The target was a TonB C-terminal domain-containing protein from Sphingomonadales.

Target sequence: MSRLAALLLMTGGFTAPAPPPQQTATIDWSSLPDLPYRAPPRLSRDMHDFAFREARSRSCPIADPNSGQWRMQVDIAVLVDGSGVVRVAVPRAIDCPTVEQYAAGLATAFAQNNLLPRESRTPQWYRTSLSFAWPQ

Starting nanobody, numbered sequentially along the chain: QVKLEESGGGLVQAGGSLRLSCAASGRLSSFFKVGWFRQTPGKERELVAAIFIFVGTTHYADSVKGRFTISRDNAKSTVYLQMNSLKPEDTAVYYCAAVGLFSGAQYWGPGTQVTVSS

Predicted starting complex, target first:
């Protein structure tokens, strides 16, 4: 596939807006229990590389410029229903909307069929975090 | 391996409506974002509309805001473009494109022709 077509796809039109308060206006992050993964997720090299390219293309802040390594951690609040389905994923704002949305998508995917049994049948909010680093 | 196939293009009178479909060979949850692009002869390909699969955020080109709506049906692995109040300048080949969630790889459909007659 053409790299020029890829650049046009990635540039102005796919920039996510700054995430407004989405399905919830306020999240008390300190009160959220950790998302109970059956198998802890691992970010692949491709996921780290993609997040870095997205962050760089949007001039997102660099969390640790003095290490020679780009790093970005995204907290994600995840609403899980009684059957273990993720209904909502809300990334915490870190001034990098594209990586925030990417992290929310990954967190949703990592939770699919990968949660320990929970006692409640009602939807419940959890917290999880993804840490990107480049180079790997 | 990932395949995208557009359908629903055709000939329509100005002021009419069409709905384009983009069927994916796998689950939409494998994508980070999906978009519709269009190209007319002699012009560069332009983004028409996009949707971020997990957050549901949408974007539209200014030329189509209020007339076009992007949506998805996860059960059918399909993304739609509802095109209302069509104008002759909407005549183009419309392409579906997606960005893979895990690799950031980009996928393109073969395109579908939309022709709006005056």
């Amino acid at each position: 596939m053409s790299r020029l077509a890829a650049l046009l796809l990635m540039t102005g039109g796919f920039t996510a807006p700054a995430p407004p308060p989405q399905q919830t206006a306020t999240i008390d992050w300190s009160s959220l229990p950790d998302l109970p993964y059956r198998a802890p997720p691992r970010l692949s090299r491709d996921m780290h590389d993609f997040a870095f390219r997205e962050a760089r293309s949007r001039s997102c802040p660099i969390a640790d410029p003095n290490s020679g390594q780009w790093r970005m951690q995204v907290d994600i609040a995840v609403l899980v229903d009684g059957s273990g389905v993720v209904r909502v994923a809300v990334p915490r704002a870190i001034d990098c909307p594209t990586v925030e949305q990417y992290a929310a998508g990954l967190a949703t995917a990592f939770a699919q069929n990968n949660l320990l049994p929970r006692e409640s049948r009602t939807p419940q909010w959890y917290r999880t975090s993804l840490s990107f680093a480049w180079p790997q | 391996q990932v395949k995208l196939e557009e359908s629903g293009g055709g000939l329509v009178q100005a002021g009419g409506s069409l709905r384009l479909s983009c069927a994916a060979s796998g689950r939409l949850s494998s994508f980070f974002k999906v978009g519709w692009f269009r190209q007319t002869p002699g012009k560069e390909r332009e983004l028409v509309a996009a949707i971020f699969i997990f957050v549901g955020t949408t974007h539209y080109a200014d030329s189509v805001k209020g007339r076009f709506t992007i949506s998805r049906d996860n059960a059918k692995s399909t993304v739609y473009l509802q095109m209302n109040s069509l104008k002759p300048e909407d005549t183009a080949v419309y392409y579906c494109a997606a960005v893979g969630l895990f690799s950031g790889a980009q996928y393109w459909g073969p395109g579908t022709q939309v022709t709006v007659s005056s």

Every structure and binding outcome here came from computation, and none was measured.

## Round 1: positions 32 and 106

Swapping the binder's phenylalanine 32 to tyrosine and glutamine 106 to isoleucine was predicted to weaken binding. In CDR1, Tyr32 still rested against the target's Phe50, Gln101 and Tyr102, and added a hydrogen bond to the backbone of its Thr98. Ile106 reached target Leu9. These gains don't explain the decline, and the starting design stayed.

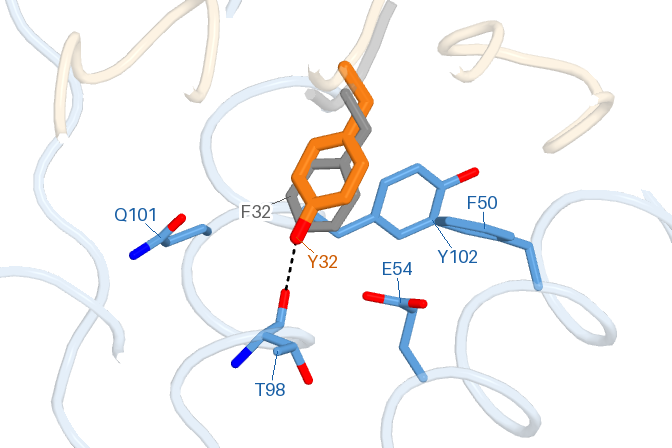
Phenylalanine 32 to tyrosine near target Phe50, Thr98, Gln101 and Tyr102, with the old side chain gray, the new one orange and the target's residues blue. In every panel, a dashed line is a polar contact in that particular model; the text counts only contacts that most of the models share.

## Round 2: positions 52 and 101

With phenylalanine 52 to arginine and leucine 101 to tyrosine, computed binding fell sharply. No reliable pose emerged. In CDR3, Leu101 had lain against the target's helical Tyr102, Gly105 and Leu106, where a ring may be too bulky, though the new charge could also be responsible.

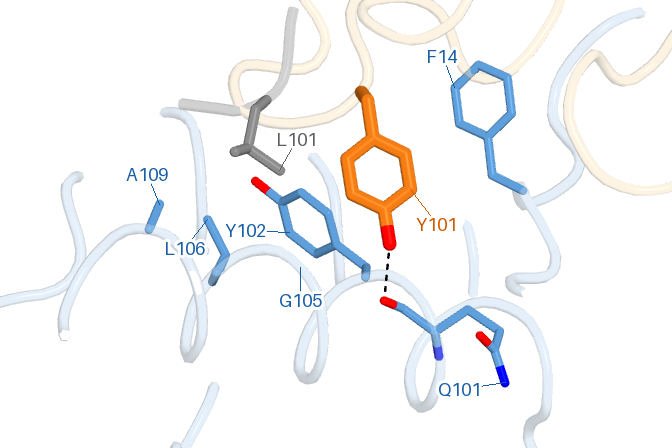
Leucine 101 to tyrosine near target Tyr102, Gly105 and Leu106.

## Round 3: positions 52 and 104

Phenylalanine 52 to isoleucine, with glycine 104 to methionine, greatly reduced predicted binding. The variant could not be placed with confidence. The original residues had only grazed target Gln101 and Phe50, respectively, so perhaps CDR3 needed glycine's flexibility.

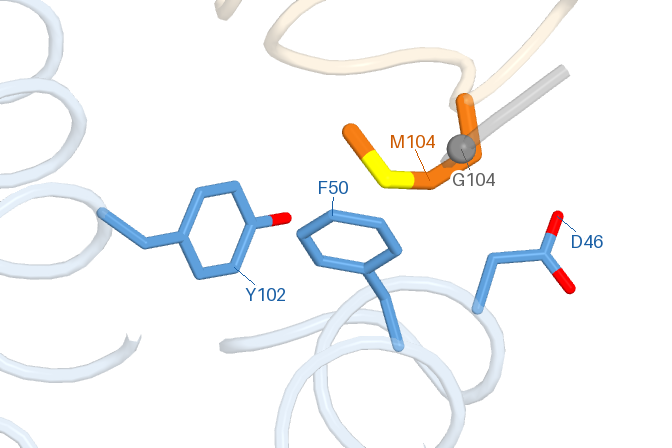
Glycine 104 to methionine near target Asp46, Phe50 and Tyr102.

## Round 4: positions 35 and 50

Computed binding went down with glycine 35 to valine and alanine 50 to proline. Both positions lost touch with the target's Phe14, as did the binder's Lys33 and Val99, and the pose moved. A branched side chain or rigid proline may have distorted the seat for that ring.

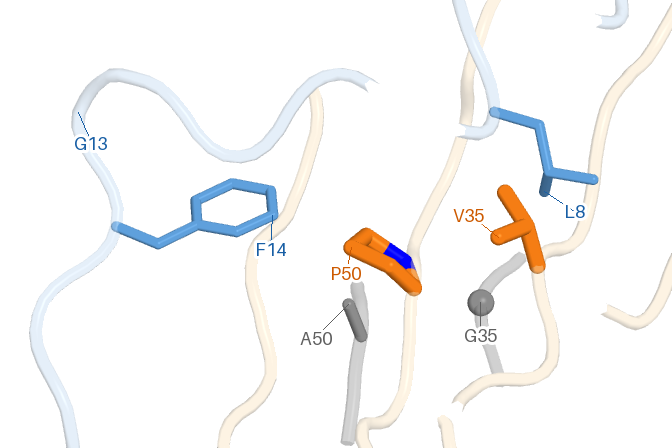
Alanine 50 to proline and glycine 35 to valine near target Gly13 and Phe14.

## Round 5: positions 50 and 52

Alanine 50 to leucine and phenylalanine 52 to methionine improved predicted binding. In CDR2, Leu50 kept the contact with target Phe14, offering it more nonpolar surface. Flexible Met52 settled against target Gln101, which the old ring had only brushed. Either could have helped, and the pair became the running best.

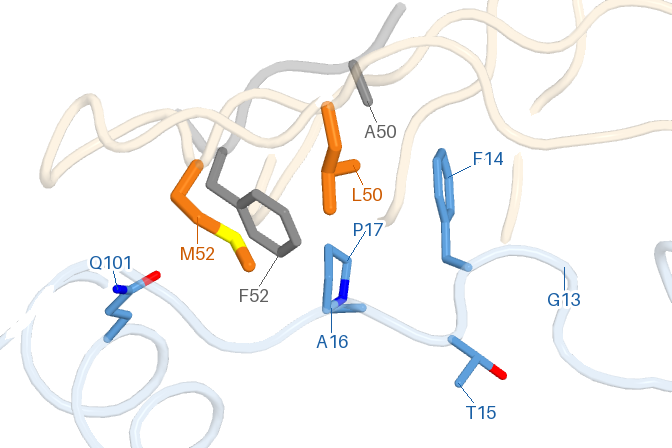
Phenylalanine 52 to methionine and alanine 50 to leucine near target Phe14 and Gln101.

## Round 6: positions 32 and 59

Phenylalanine 32 to leucine plus histidine 59 to methionine was predicted to weaken binding severely. No convincing pose remained. Phe32 had met the target's Phe50, Gln101 and Tyr102, and His59 its Pro17. Leucine may be a poor substitute for a ring among aromatic neighbours.

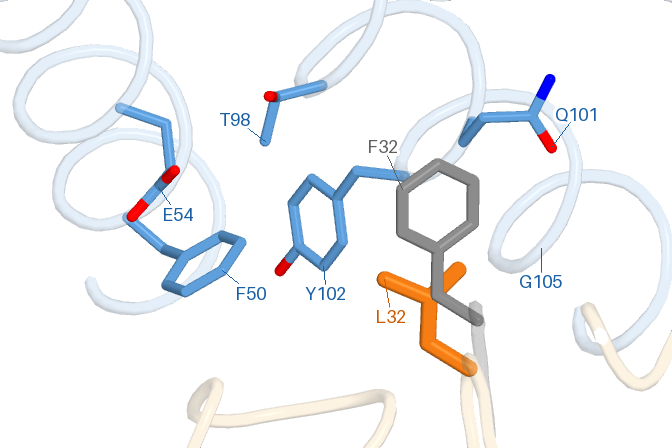
Phenylalanine 32 to leucine near target Phe50, Gln101 and Tyr102.

## Round 7: positions 52 and 101

Predicted binding dropped steeply with methionine 52 to histidine and leucine 101 to methionine. The pose shifted, yet Met101 preserved leucine's contacts, including a backbone hydrogen bond to target Tyr102. His52 touched target Pro19 as well as Gln101. The contacts leave this loss unexplained.

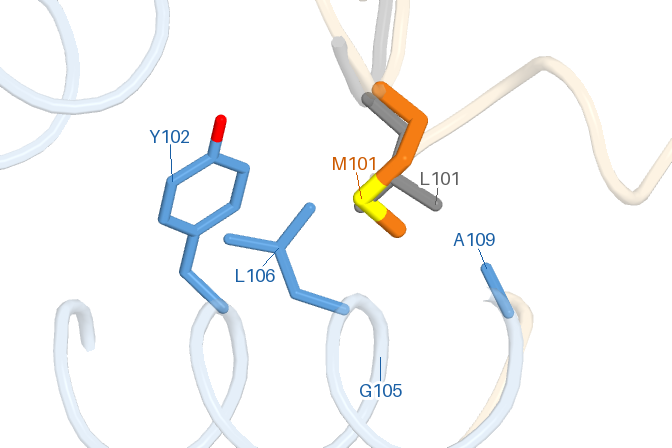
Leucine 101 to methionine near target Tyr102, Gly105 and Leu106.

## Round 8: positions 33 and 99

Lysine 33 to alanine and valine 99 to leucine sent computed binding far down. The variant had no dependable pose. Lys33 had leaned on target Phe14, hydrogen-bonded to its backbone and formed a salt bridge with target Glu54, polar links that alanine cannot supply. Val99 had touched the target's Phe14 and Phe50, where leucine might be crowded.

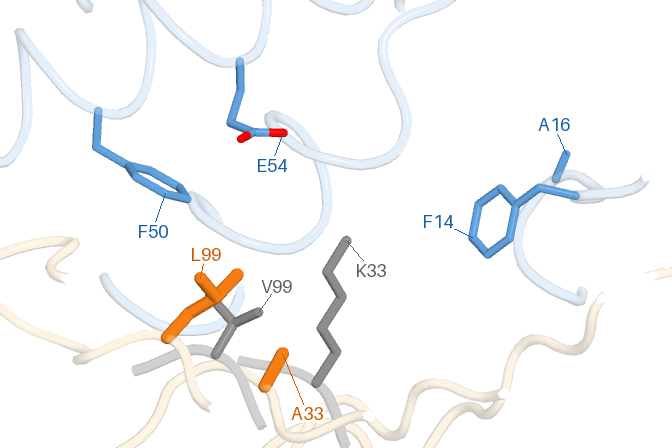
Lysine 33 to alanine and valine 99 to leucine near target Phe14, Phe50 and Glu54.

## Round 9: positions 103 and 106

Serine 103 to lysine, with glutamine 106 to tryptophan, reduced predicted binding. Like serine, Lys103 only skimmed target Asp46 despite their opposite charges, and Trp106 found no steady partner. The binder's Gly104 gained a backbone hydrogen bond to target Arg53 as the pose moved, but its Leu50 left target Phe14, possibly the greater cost.

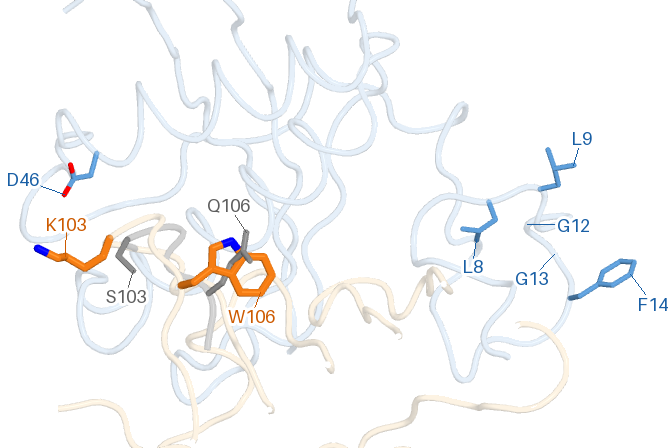
Glutamine 106 to tryptophan and serine 103 to lysine near target Leu9, Phe14 and Asp46.

## Round 10: positions 57 and 97

Threonine 57 to tryptophan and alanine 97 to leucine were predicted to weaken binding. Trp57 spread over the target's Ala18, Pro19 and Pro20, a loop threonine had hardly reached, while Leu97 stayed on target Phe14. The added bulk may have forced the accompanying shift in pose.

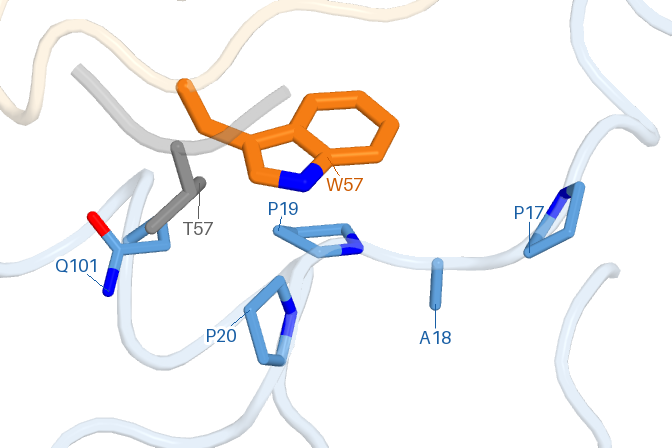
Threonine 57 to tryptophan near target Ala18, Pro19 and Pro20.

## Round 11: positions 34 and 54

Computed binding went up with valine 34 to methionine and phenylalanine 54 to tyrosine. Met34 made no lasting target contact. Tyr54 kept the target's Gly105 and Thr108, where the absence of a side chain on glycine leaves room for a ring, but gave up its Ala89 and Ala104. The contacts don't account for the gain. Both swaps joined the running best.

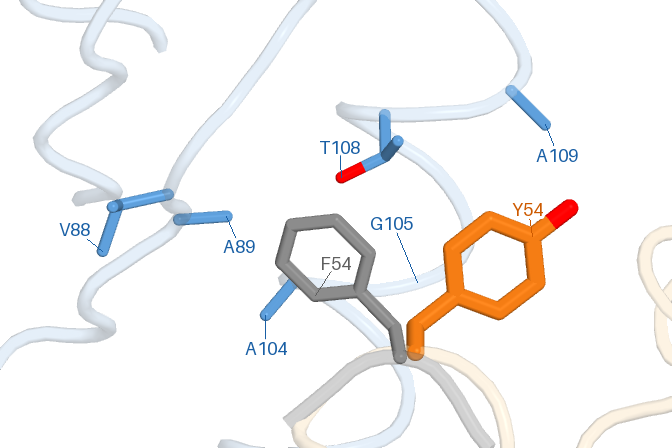
Phenylalanine 54 to tyrosine near target Ala89, Ala104, Gly105 and Thr108.

## Round 12: positions 57 and 59

Threonine 57 to serine and histidine 59 to leucine were predicted to strengthen binding. In an adjusted pose, Ser57 met target Pro19, and Leu59 covered the target's Pro17 and Pro19, where histidine had covered Ala16 and Pro17. A small residue beside a nonpolar one plausibly suited these proline rings. This became the running best.

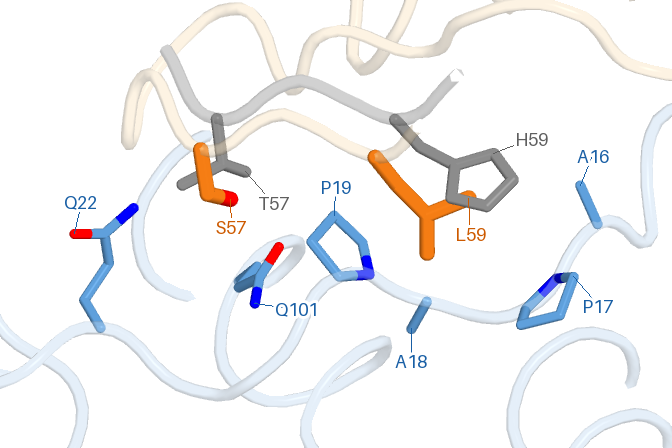
Histidine 59 to leucine and threonine 57 to serine near target Ala16, Pro17 and Pro19.

## Round 13: positions 32 and 58

Predicted binding was much reduced by phenylalanine 32 to tryptophan and threonine 58 to tyrosine. No trustworthy pose was found. Tryptophan may have overfilled the site by target Phe50 and Tyr102, or tyrosine crowded the target's Pro19 and Pro20, which Thr58 had just brushed.

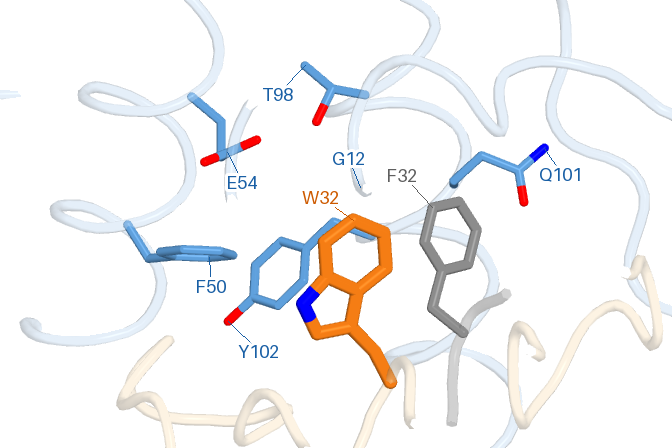
Phenylalanine 32 to tryptophan near target Phe50, Gln101 and Tyr102.

## Round 14: positions 33 and 54

With lysine 33 to asparagine and tyrosine 54 to phenylalanine, computed binding plunged. The binder's placement became uncertain. Phe54 had been compatible with a stable pose earlier, so suspicion fell more on the loss of lysine's salt bridge to target Glu54.

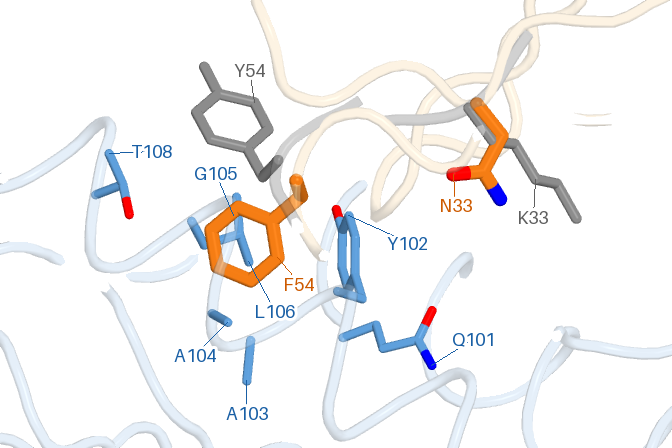
Tyrosine 54 to phenylalanine and lysine 33 to asparagine, laid onto the earlier design's pose, with target Ala104, Gly105 and Thr108.

## Round 15: positions 33 and 103

Lysine 33 to glutamate and serine 103 to aspartate lowered predicted binding. Glu33 still touched target Phe14 but lost the salt bridge, and Asp103 sat at the fringe of target Asp46. Acids near acids may have repelled. As the pose moved, the binder's Met52 left target Gln101 and its Leu59 left target Pro17.

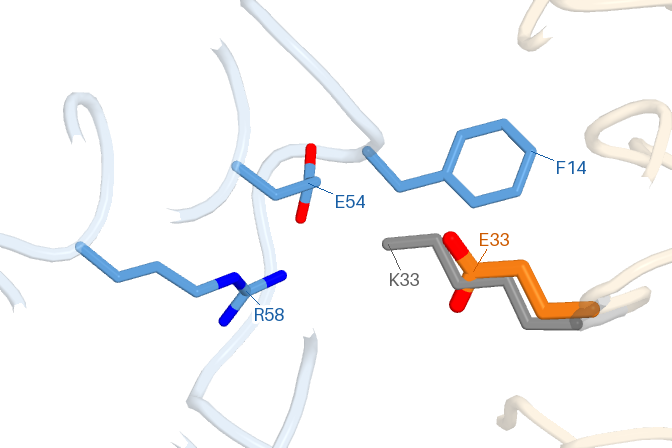
Lysine 33 to glutamate near target Phe14, Glu54 and Arg58.

## Round 16: positions 54 and 55

Tyrosine 54 to phenylalanine, with valine 55 to alanine, was predicted to weaken binding greatly. Phe54 kept tyrosine's contacts, but Ala55 lost target Gln22 while retaining Gln101. In the shifted pose, the binder's Lys33 and Leu50 released target Phe14, and its Leu47 released target Ala16. Valine may have helped brace CDR2.

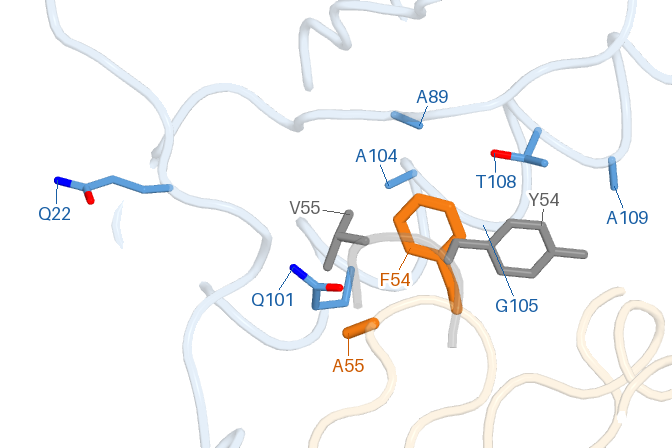
Tyrosine 54 to phenylalanine and valine 55 to alanine near target Gln22, Gln101, Gly105 and Thr108.

## Round 17: positions 54 and 56

Computed binding fell heavily with tyrosine 54 to tryptophan and glycine 56 to histidine. Trp54 added target Ala109 and Gln112 to tyrosine's contacts, while His56, like glycine, had no steady partner. The contacts offer no explanation, though losing glycine could have strained the loop.

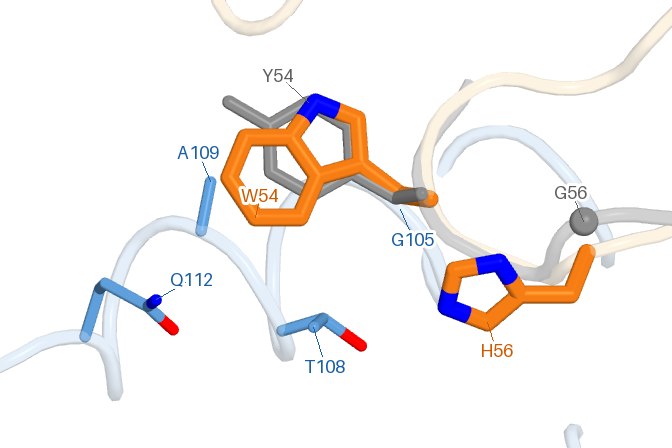
Tyrosine 54 to tryptophan and glycine 56 to histidine, with the old binder laid onto the new pose, near target Gly105, Thr108, Ala109 and Gln112.

## The overall best

The round 12 design finished best, carrying Met34, Leu50, Met52, Tyr54, Ser57 and Leu59. Its interface was modelled with confidence, and its predicted binding was far stronger than at the start.

Final sequence: QVKLEESGGGLVQAGGSLRLSCAASGRLSSFFKMGWFRQTPGKERELVALIMIYVGSTLYADSVKGRFTISRDNAKSTVYLQMNSLKPEDTAVYYCAAVGLFSGAQYWGPGTQVTVSS

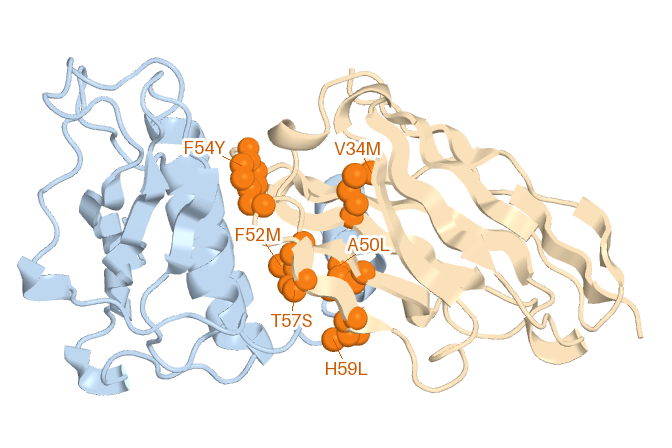
The whole final complex, with the target pale blue, the binder pale orange and the side chains changed from the start as orange spheres.

Swaps always came in pairs, so preferences at single positions remain inferences. The predictions favored a largely nonpolar seat for the target's Phe14, built from the binder's Phe37, Leu50, Ala97 and Val99, with Lys33 alongside offering a positive charge to target Glu54.

Against the target's helices, they favored the binder's Phe32 by target Phe50 and Tyr102, Leu101 and Tyr54 over target Gly105, and Phe102 by target Met47 and Leu106. The binder's Met52 and Val55 supplied medium-sized nonpolar groups for target Gln101, while small Ser57 and aliphatic Leu59 suited the target's proline-rich loop.

The predictions argued against replacing the binder's Phe32, Lys33 or Leu101, giving up its glycines at 35, 56 and 104, or adding tryptophans at the interface. Extra contacts alone were not enough, and every variant that visibly loosened the hold on target Phe14 around binder position 50 had weaker predicted binding.